# A helical minibinder against 3-dehydroquinate dehydratase

We began with a 65-residue minibinder that laid its first helix against a bacterial 3-dehydroquinate dehydratase, from Pseudomonadota. No experiment stands behind what follows: the structures and the binding outcomes were all computed.

The target sequence: MHLAYVSLPGRGANDRFLAAIAERAQAAGLRLAGTVQVNIQREGRIKCDMDLRVLPGGPVLRISEDRGNGARGCRLDAGVLEAAVLGVTAALPGADLLLVNKFGKQEADGRGFAPLIAEALSRGIPVLAGVNGLNLPAFQAFADGLAAPLAADQALVMDWCRRVCRLQPA

The starting binder: MSKEERKKLQEKLFILKLKSKQMSKEEVKKEAKKILKEFKMTPEEVKKLKISGNPKRLVARYLLQ

A model of the two together, with the target as the first chain:
């Protein structure tokens, strides 16, 4: 079983790091399942834009946005989020690695991407998660002391991927 | 029981615990028994292991009534 996480300080740091890892892992021949967050600053929106790219080569889905239809605040698009979860689920059996860009409160409660983490681990598929410091205590409780912390260094994380994913598995 | 075997048992029970939210009680019990048989352990022996409490609680809930 291989469950690992990164926890970088700073807004968006985990997301940028994991997106870079996803690119390097795919270039190295790994088949990925999961999500990475893409740049939410492309339109200058204030607080609600959250776009996920579904791996390995799936669409970019906006799962939270300011709809601009007179509604106050941001809205989570449950249908778009559900589509993202379904896409990752479909890719998981053929994947060498599951990337979970953000482990948060929903995952700590067993929702969101938590069932996919369980399924990946049950299939012997390594999991790499991004965990903000605020959510780190909840993640450690979820992982039951079995998750390995990884240094926020792309080369070291790629070395881990090569060890646990067995590049070009049969 | 070796340190490696103890860790592997803990990992299998941890994964079962995570999946149990999507399984019937009978399915969880069956899988827990299968895991313990693989490691030649009784539920009482698992209770005494130096492992985290979550695997122990799963075994107690489903195999010790």
């Amino acid at each position: 079983m291989h469950l690992a996480y990164v926890s970088l300080p700073g807004r968006g740091a985990n997301d940028r790091f994991l997106a870079a890892i996803a690119e390097r892992a795919q270039a190295a021949g790994l088949r990925l399942a999961g999500t990475v967050q893409v740049n939410i600053q492309r339109e200058g929106r204030i607080k609600c834009d959250m776009d996920l790219r579904v791996l390995p080569g799936g669409p970019v889905l906006r799962i939270s946005e300011d709809r601009g239809n007179g509604a106050r605040g941001c809205r989570l698009d449950a249908g778009v989020l559900e589509a993202a979860v379904l896409g990752v689920t479909a890719a998981l059996p053929g994947a060498d690695l599951l990337l979970v860009n953000k482990f948060g409160k929903q995952e700590a409660d067993g929702r969101g991407f938590a069932p996919l983490i369980a399924e990946a681990l049950s299939r012997g598929i390594p999991v790499l998660a991004g965990v903000n410091g605020l959510n780190l205590p909840a993640f450690q409780a979820f992982a039951d002391g079995l998750a390995a912390p990884l240094a926020a260094d792309q080369a070291l994380v790629m070395d881990w991927c090569r060890r646990v994913c067995r590049l070009q598995p049969a | 029981m070796s340190k490696e075997e103890r860790k592997k048992l803990q990992e299998k029970l941890f994964i079962l615990k995570l999946k149990s939210k999507q399984m019937s009680k009978e399915e969880v019990k069956k899988e827990a028994k299968k895991i313990l048989k693989e490691f030649k352990m009784t539920p009482e022996e698992v209770k005494k292991l130096k492992i985290s409490g979550n695997p122990k609680r799963l075994v107690a809930r489903y195999l010790l009534q």

On that helix, the binder's Glu11, Phe14, Ile15 and Leu18 covered a largely nonpolar patch that included the target's Met1, Ala118, Leu121, Phe142 and Leu146. Farther along, the binder's Lys19 formed a salt bridge with target Glu119, and its Gln22 rested on target Pro115. Near the start of its fourth helix, Ser52 and Asn54 hydrogen-bonded to target Asp144.

At each step, a script made substitutions in the best design so far, which we call the reference. Substitutions always refer to the binder, and the residues they touched belong to the target.

## The middle of the first helix and the Asp144 loop

We first looked at L18Y with N54G. Leu18 had packed against Ala118 and Phe142, while Asn54 had hydrogen-bonded to Asp144. Computed against the reference, the pair was negative for binding. No reliable pose emerged, so we can only infer that tyrosine crowded the patch, that glycine gave up a useful polar contact, or both.

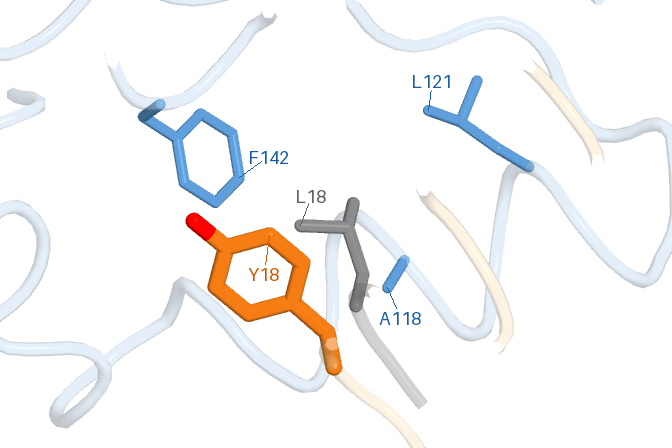
L18Y beside target Ala118, Leu121 and Phe142, with the old side chain gray, the new one orange and the target's residues blue. These views use one predicted model apiece and draw its polar contacts as dashes; the description keeps to bonds found in a majority of the models.

Next came Q10Y, L18M and K19M. Gln10 had grazed Asp144 and Leu146, Leu18 sat on the nonpolar patch, and Lys19 touched Glu119 and Ser122. With all three, affinity was predicted to fall sharply. The binder could not be placed with confidence. Methionine cannot form a salt bridge, but any of the changes might have been responsible.

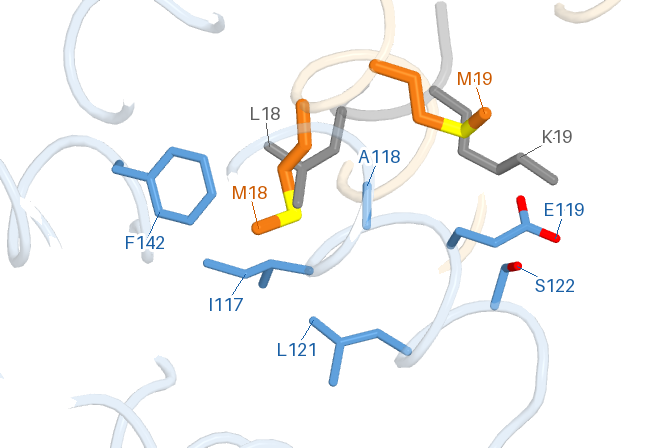
L18M and K19M near target Ala118, Glu119, Ser122 and Phe142.

K19R and S52Y then replaced the partner of Glu119 and one partner of Asp144. The prediction was essentially no change from the reference, which we kept. Arg19 only brushed Ala118 and Ser122, and Tyr52 made no lasting contact. However, the binder's Lys17 gained a salt bridge to Asp144, which may have offset those losses.

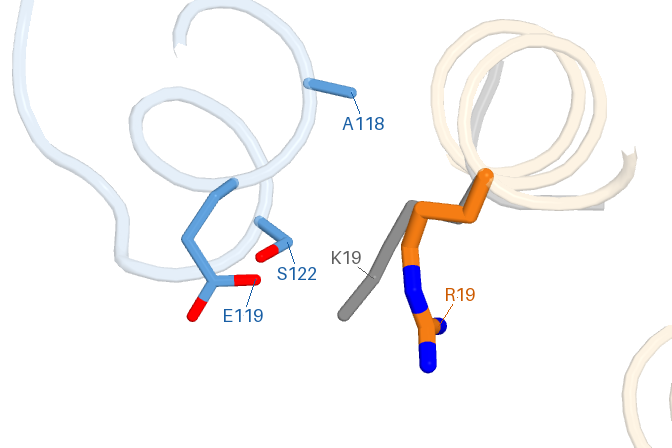
K19R near target Ala118, Glu119 and Ser122.

## The patch around the target's Met1

F14E came alone. Phe14 had nestled among Met1, Ala143, Asp144 and Leu146. The computed result was strongly negative for binding, and left no trustworthy pose. Glutamate probably failed twice over, removing a broad nonpolar surface and bringing a negative charge close to Asp144.

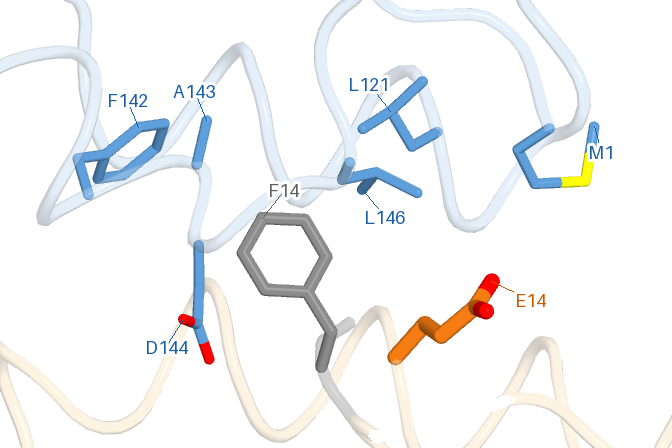
F14E amid target Met1, Ala143, Asp144 and Leu146.

E11D shortened a side chain that had leaned on Met1 and Leu146. With this substitution, affinity was expected to rise, and the variant became the reference. Asp11 still packed on Met1 and now hydrogen-bonded to its backbone, suggesting that the shorter reach placed the carboxylate better. Meanwhile, the binder's Asn54 switched to bonding Asp144 through its own backbone.

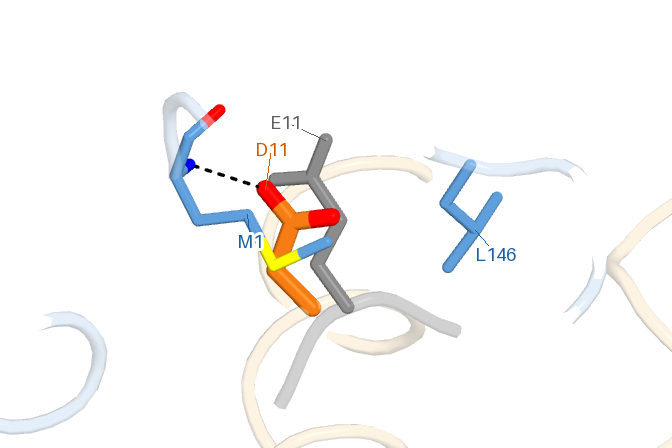
E11D beside target Met1 and Leu146.

The following step paired F14L with N54W, changing the ring in the Met1 patch and the asparagine against Asp144. In the model, this was a large regression from the reference. We had no dependable pose to inspect. Leucine may have underfilled the ring's space, or tryptophan may have been too bulky beside the loop.

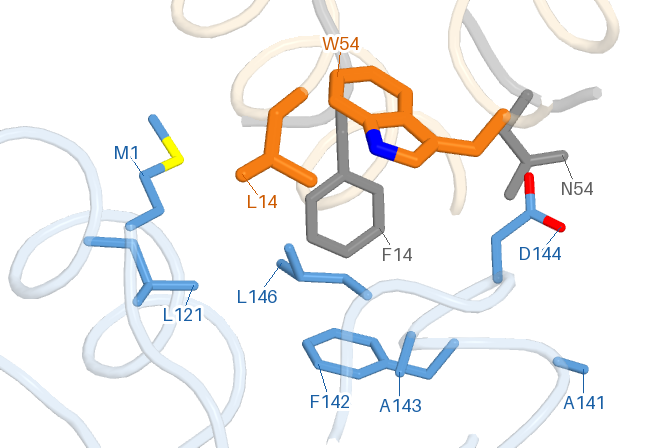
F14L and N54W near target Met1, Phe142, Asp144 and Leu146.

F14W and L18E altered the same ring, along with the leucine on Ala118 and Phe142. The pair was computed to be negative for binding. Trp14 reached Leu121 and Phe142 and hydrogen-bonded to the Phe142 backbone, but left Ala143 and Asp144. Glu18 kept only Phe142. A charge on this nonpolar surface was a plausible cost, though the larger ring may have contributed.

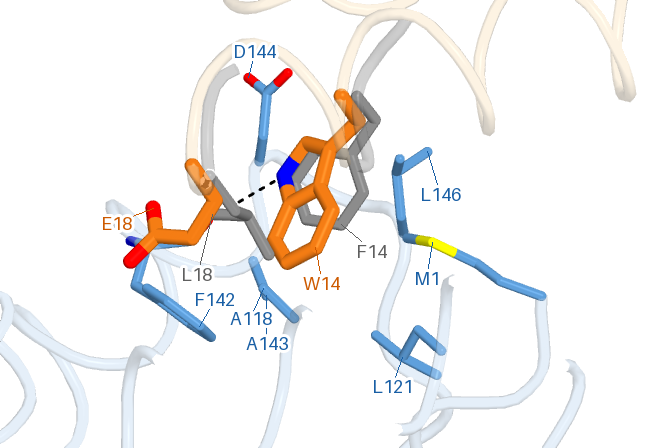
F14W and L18E near target Met1, Ala118, Leu121 and Phe142.

We then saw F14W with D11L, which replaced the aspartate bonded to the Met1 backbone. For this binder, predicted affinity dropped steeply. Leu11 packed on Met1 and Leu121 without that bond, while Trp14 bonded to the Phe142 backbone again and lost Met1. Elsewhere on the binder, Lys21 gained Asp109, but Ile15 lost Leu121 and Lys19 lost its salt bridge. Together, the bulkier residues seem to have shifted the helix.

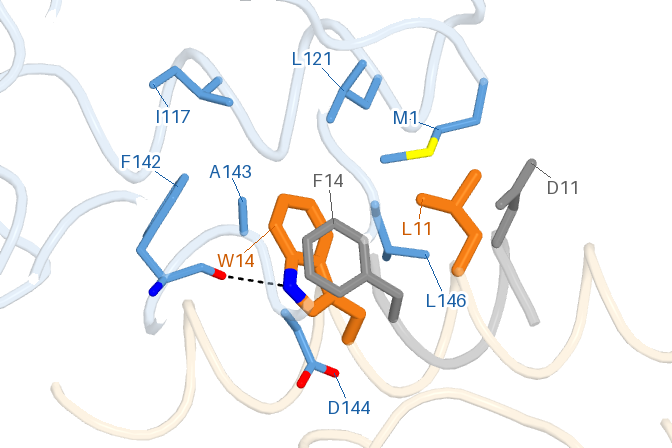
F14W and D11L near target Met1, Leu121, Phe142 and Leu146.

D11E, F14Y and I15Q changed all three main partners of Met1; Ile15 had also touched Leu121 and Ser122. The modelled outcome was a major step down from the reference, with no credible pose. Restoring glutamate undid an earlier gain, and the new hydroxyl and amide may have been poorly suited to burial.

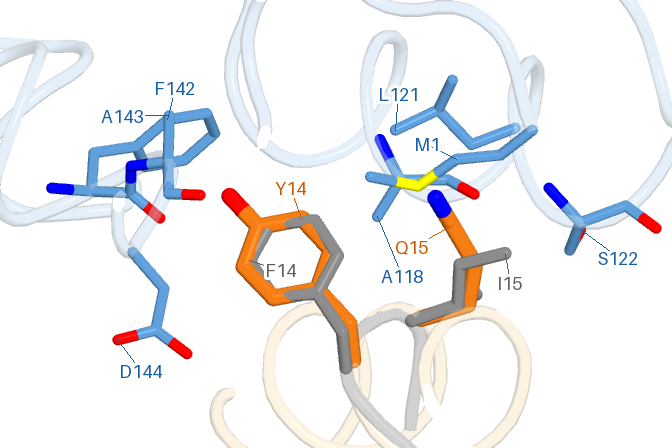
F14Y and I15Q, laid onto the earlier design's pose, near target Met1, Leu121, Ser122 and Ala143.

## Around Phe142 and toward Gly110

L18I came with N54Q. Leu18 had contacted Ala118 and Phe142, and Asn54 had lain against Asp144. Computed against the reference, they were positive for binding, and both were carried forward. Ile18 added Ala114. Gln54 kept the backbone bond to Asp144 and also hydrogen-bonded to the backbones of Ala141 and Phe142, probably thanks to its extra length. The binder's Lys21 and Gln22 engaged Gly110 as well. This step could not divide the credit between the two substitutions.

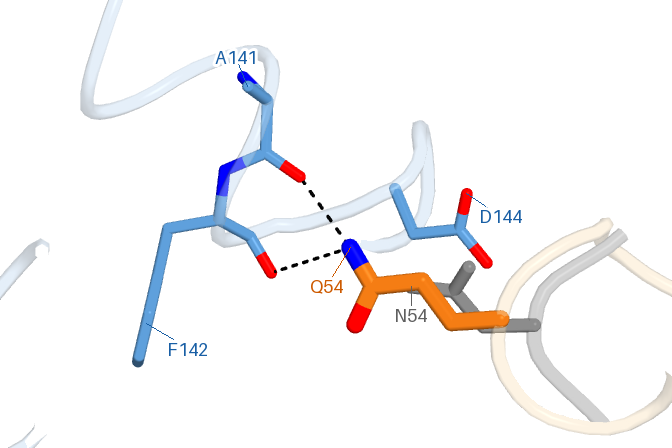
N54Q beside target Ala141, Phe142 and Asp144.

Q22N shortened the glutamine that now hydrogen-bonded to the Gly110 backbone. Affinity was predicted to hold about steady, so the reference stayed. Asn22 made the same bond, suggesting that either amide could reach.

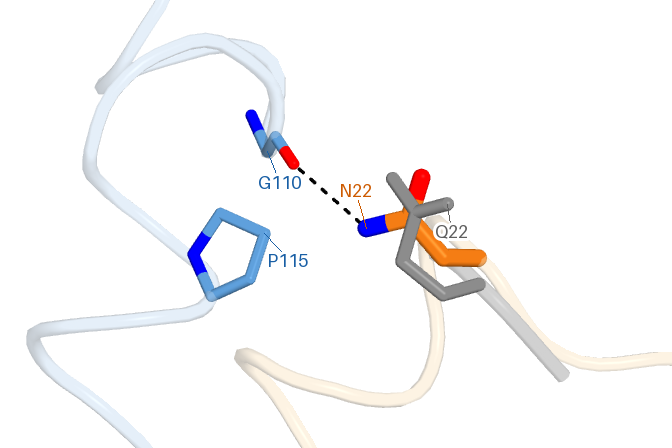
Q22N near target Gly110 and Pro115.

Then came I15V, I18M and P55W. Ile15 had covered Ala118, Leu121 and Ser122, Ile18 had covered Ala114, Ala118 and Phe142, and Pro55 had just brushed Asp144. The prediction was a severe regression. The pose was too uncertain to read, but looser packing on the patch or disruption of the fourth helix could have been the cause.

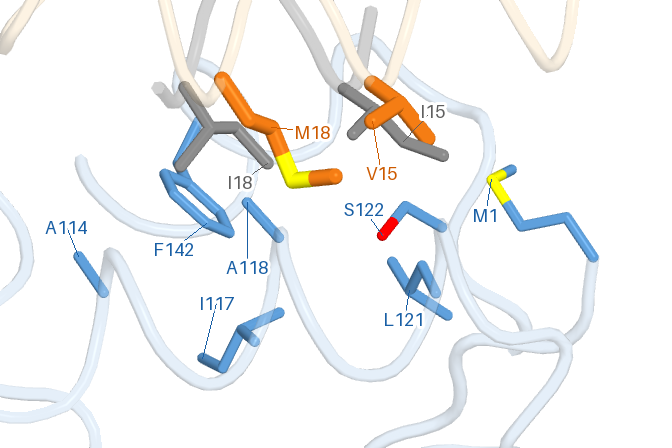
I18M and I15V near target Ala114, Ala118, Leu121 and Phe142.

Another step combined K7P, I15L and Q22M. Lys7 had scarcely touched Met1, Ile15 lay on Ala118, Leu121 and Ser122, and Gln22 bonded to Gly110. The computed effect on binding was heavily negative. Pro7 made no stable contact, Leu15 lost Ala118, and Met22 rested on Pro115 instead; the binder's Lys21 also left Gly110. Proline tends to break helices, making it a suspect, though it was never tested alone.

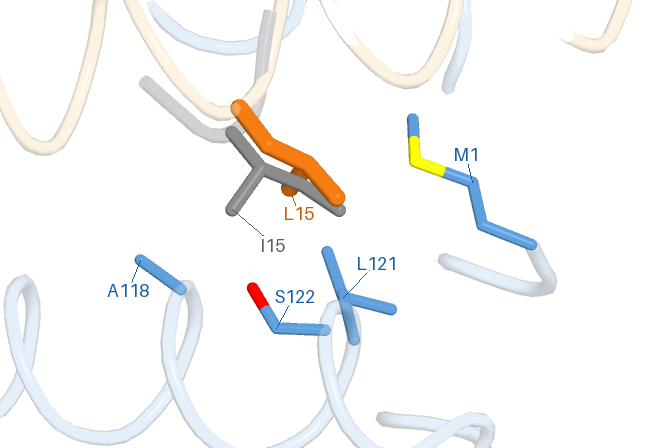
I15L near target Met1, Ala118, Leu121 and Ser122.

## The edge along Asp109 and Ala118

K19E, K21E and Q22T came together. In the reference, Lys19 packed on Ala118, Lys21 packed on Gly110, and Gln22 bonded to the Gly110 backbone. With these substitutions, affinity was expected to fall a long way. Glu19 stayed on Ala118, Glu21 touched Asp109 and Gly110, and Thr22 lost the bond. The likeliest explanation was repulsion between the new glutamates and the target's Asp109 and Glu119.

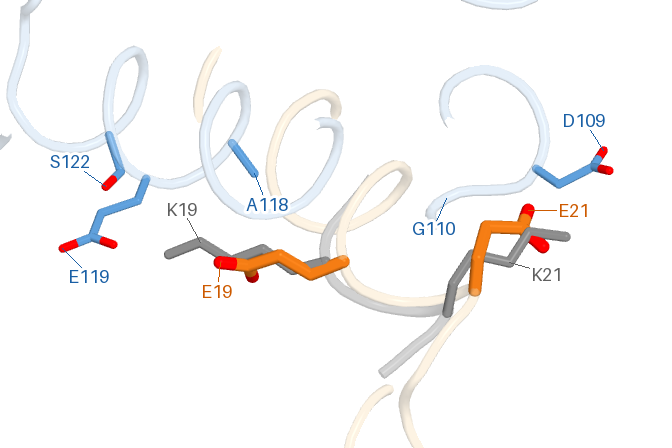
K21E and K19E near target Asp109, Gly110, Ala118 and Glu119.

K17V and I18L changed a lysine with no steady target contact and the isoleucine on Ala114, Ala118 and Phe142. The model showed little change, and we kept the reference. Val17 also stayed clear of the target, Leu18 gave up Ala114, and the binder's contacts with Gly110 lapsed. Leucine and isoleucine thus looked interchangeable, hinting that Gln54 had supplied much of the earlier gain.

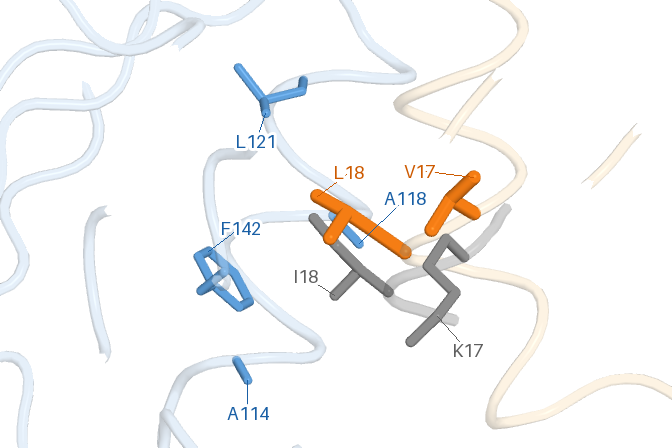
I18L and K17V, shown with target Ala114, Ala118, Leu121 and Phe142.

I18L also appeared with K19L and K21R, replacing that same isoleucine and the lysines on Ala118 and Gly110. Computed against the reference, the trio was positive for binding and was adopted. Leu18 packed on Ala118 and Phe142, and Leu19 on Ala118. Arg21 kept Gly110 and hydrogen-bonded to the Asp109 backbone, while the binder's Gln22 lost its bond. Since I18L had been part of a neutral step, the benefit probably came from nonpolar packing at 19, arginine's reach at 21, or both.

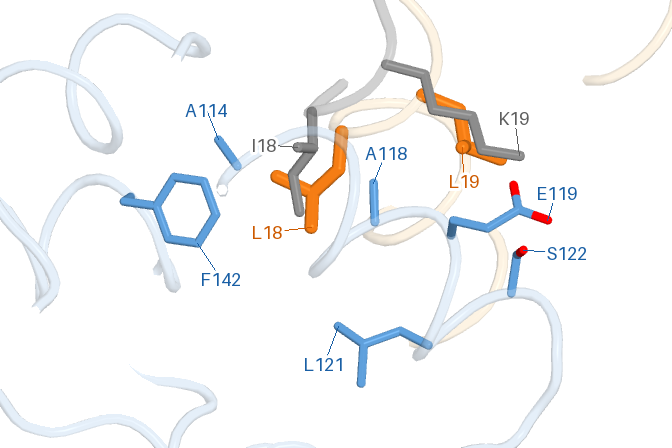
I18L and K19L near target Ala118, Glu119, Leu121 and Phe142.

## The whole interface

That variant was the best overall. It carried E11D, K19L, K21R and N54Q, had a confidently modelled interface, and was predicted to bind far better than the starting design.

The final binder: MSKEERKKLQDKLFILKLLSRQMSKEEVKKEAKKILKEFKMTPEEVKKLKISGQPKRLVARYLLQ

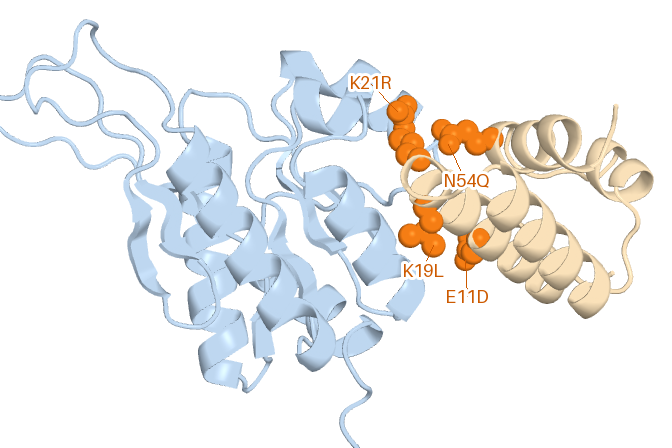
The final complex, with the target pale blue, the binder pale orange and the side chains that differ from the start as orange spheres.

So what did this target want? The predictions favored a nonpolar center on the binder's first helix: phenylalanine at 14 against Met1 and Leu146, isoleucine at 15 against Leu121, and leucine or isoleucine at 18 against Ala118 and Phe142. Every variant that changed 14 or 15 fared worse, although only F14E was tested alone.

Around that center, they favored polar side chains able to reach the target's backbone: aspartate at 11 for Met1, arginine at 21 for Asp109, and glutamine at 54 for Ala141 and Phe142, with binder residues 52 to 54 holding Asp144. Position 19 accepted leucine and did not need its salt bridge, and either amide served at 22.

They argued most clearly against a negative charge at 14. With less certainty, because the substitutions came in groups, they also disfavored acidic residues at 18, 19 and 21, bulkier side chains in the center, and proline within the first helix.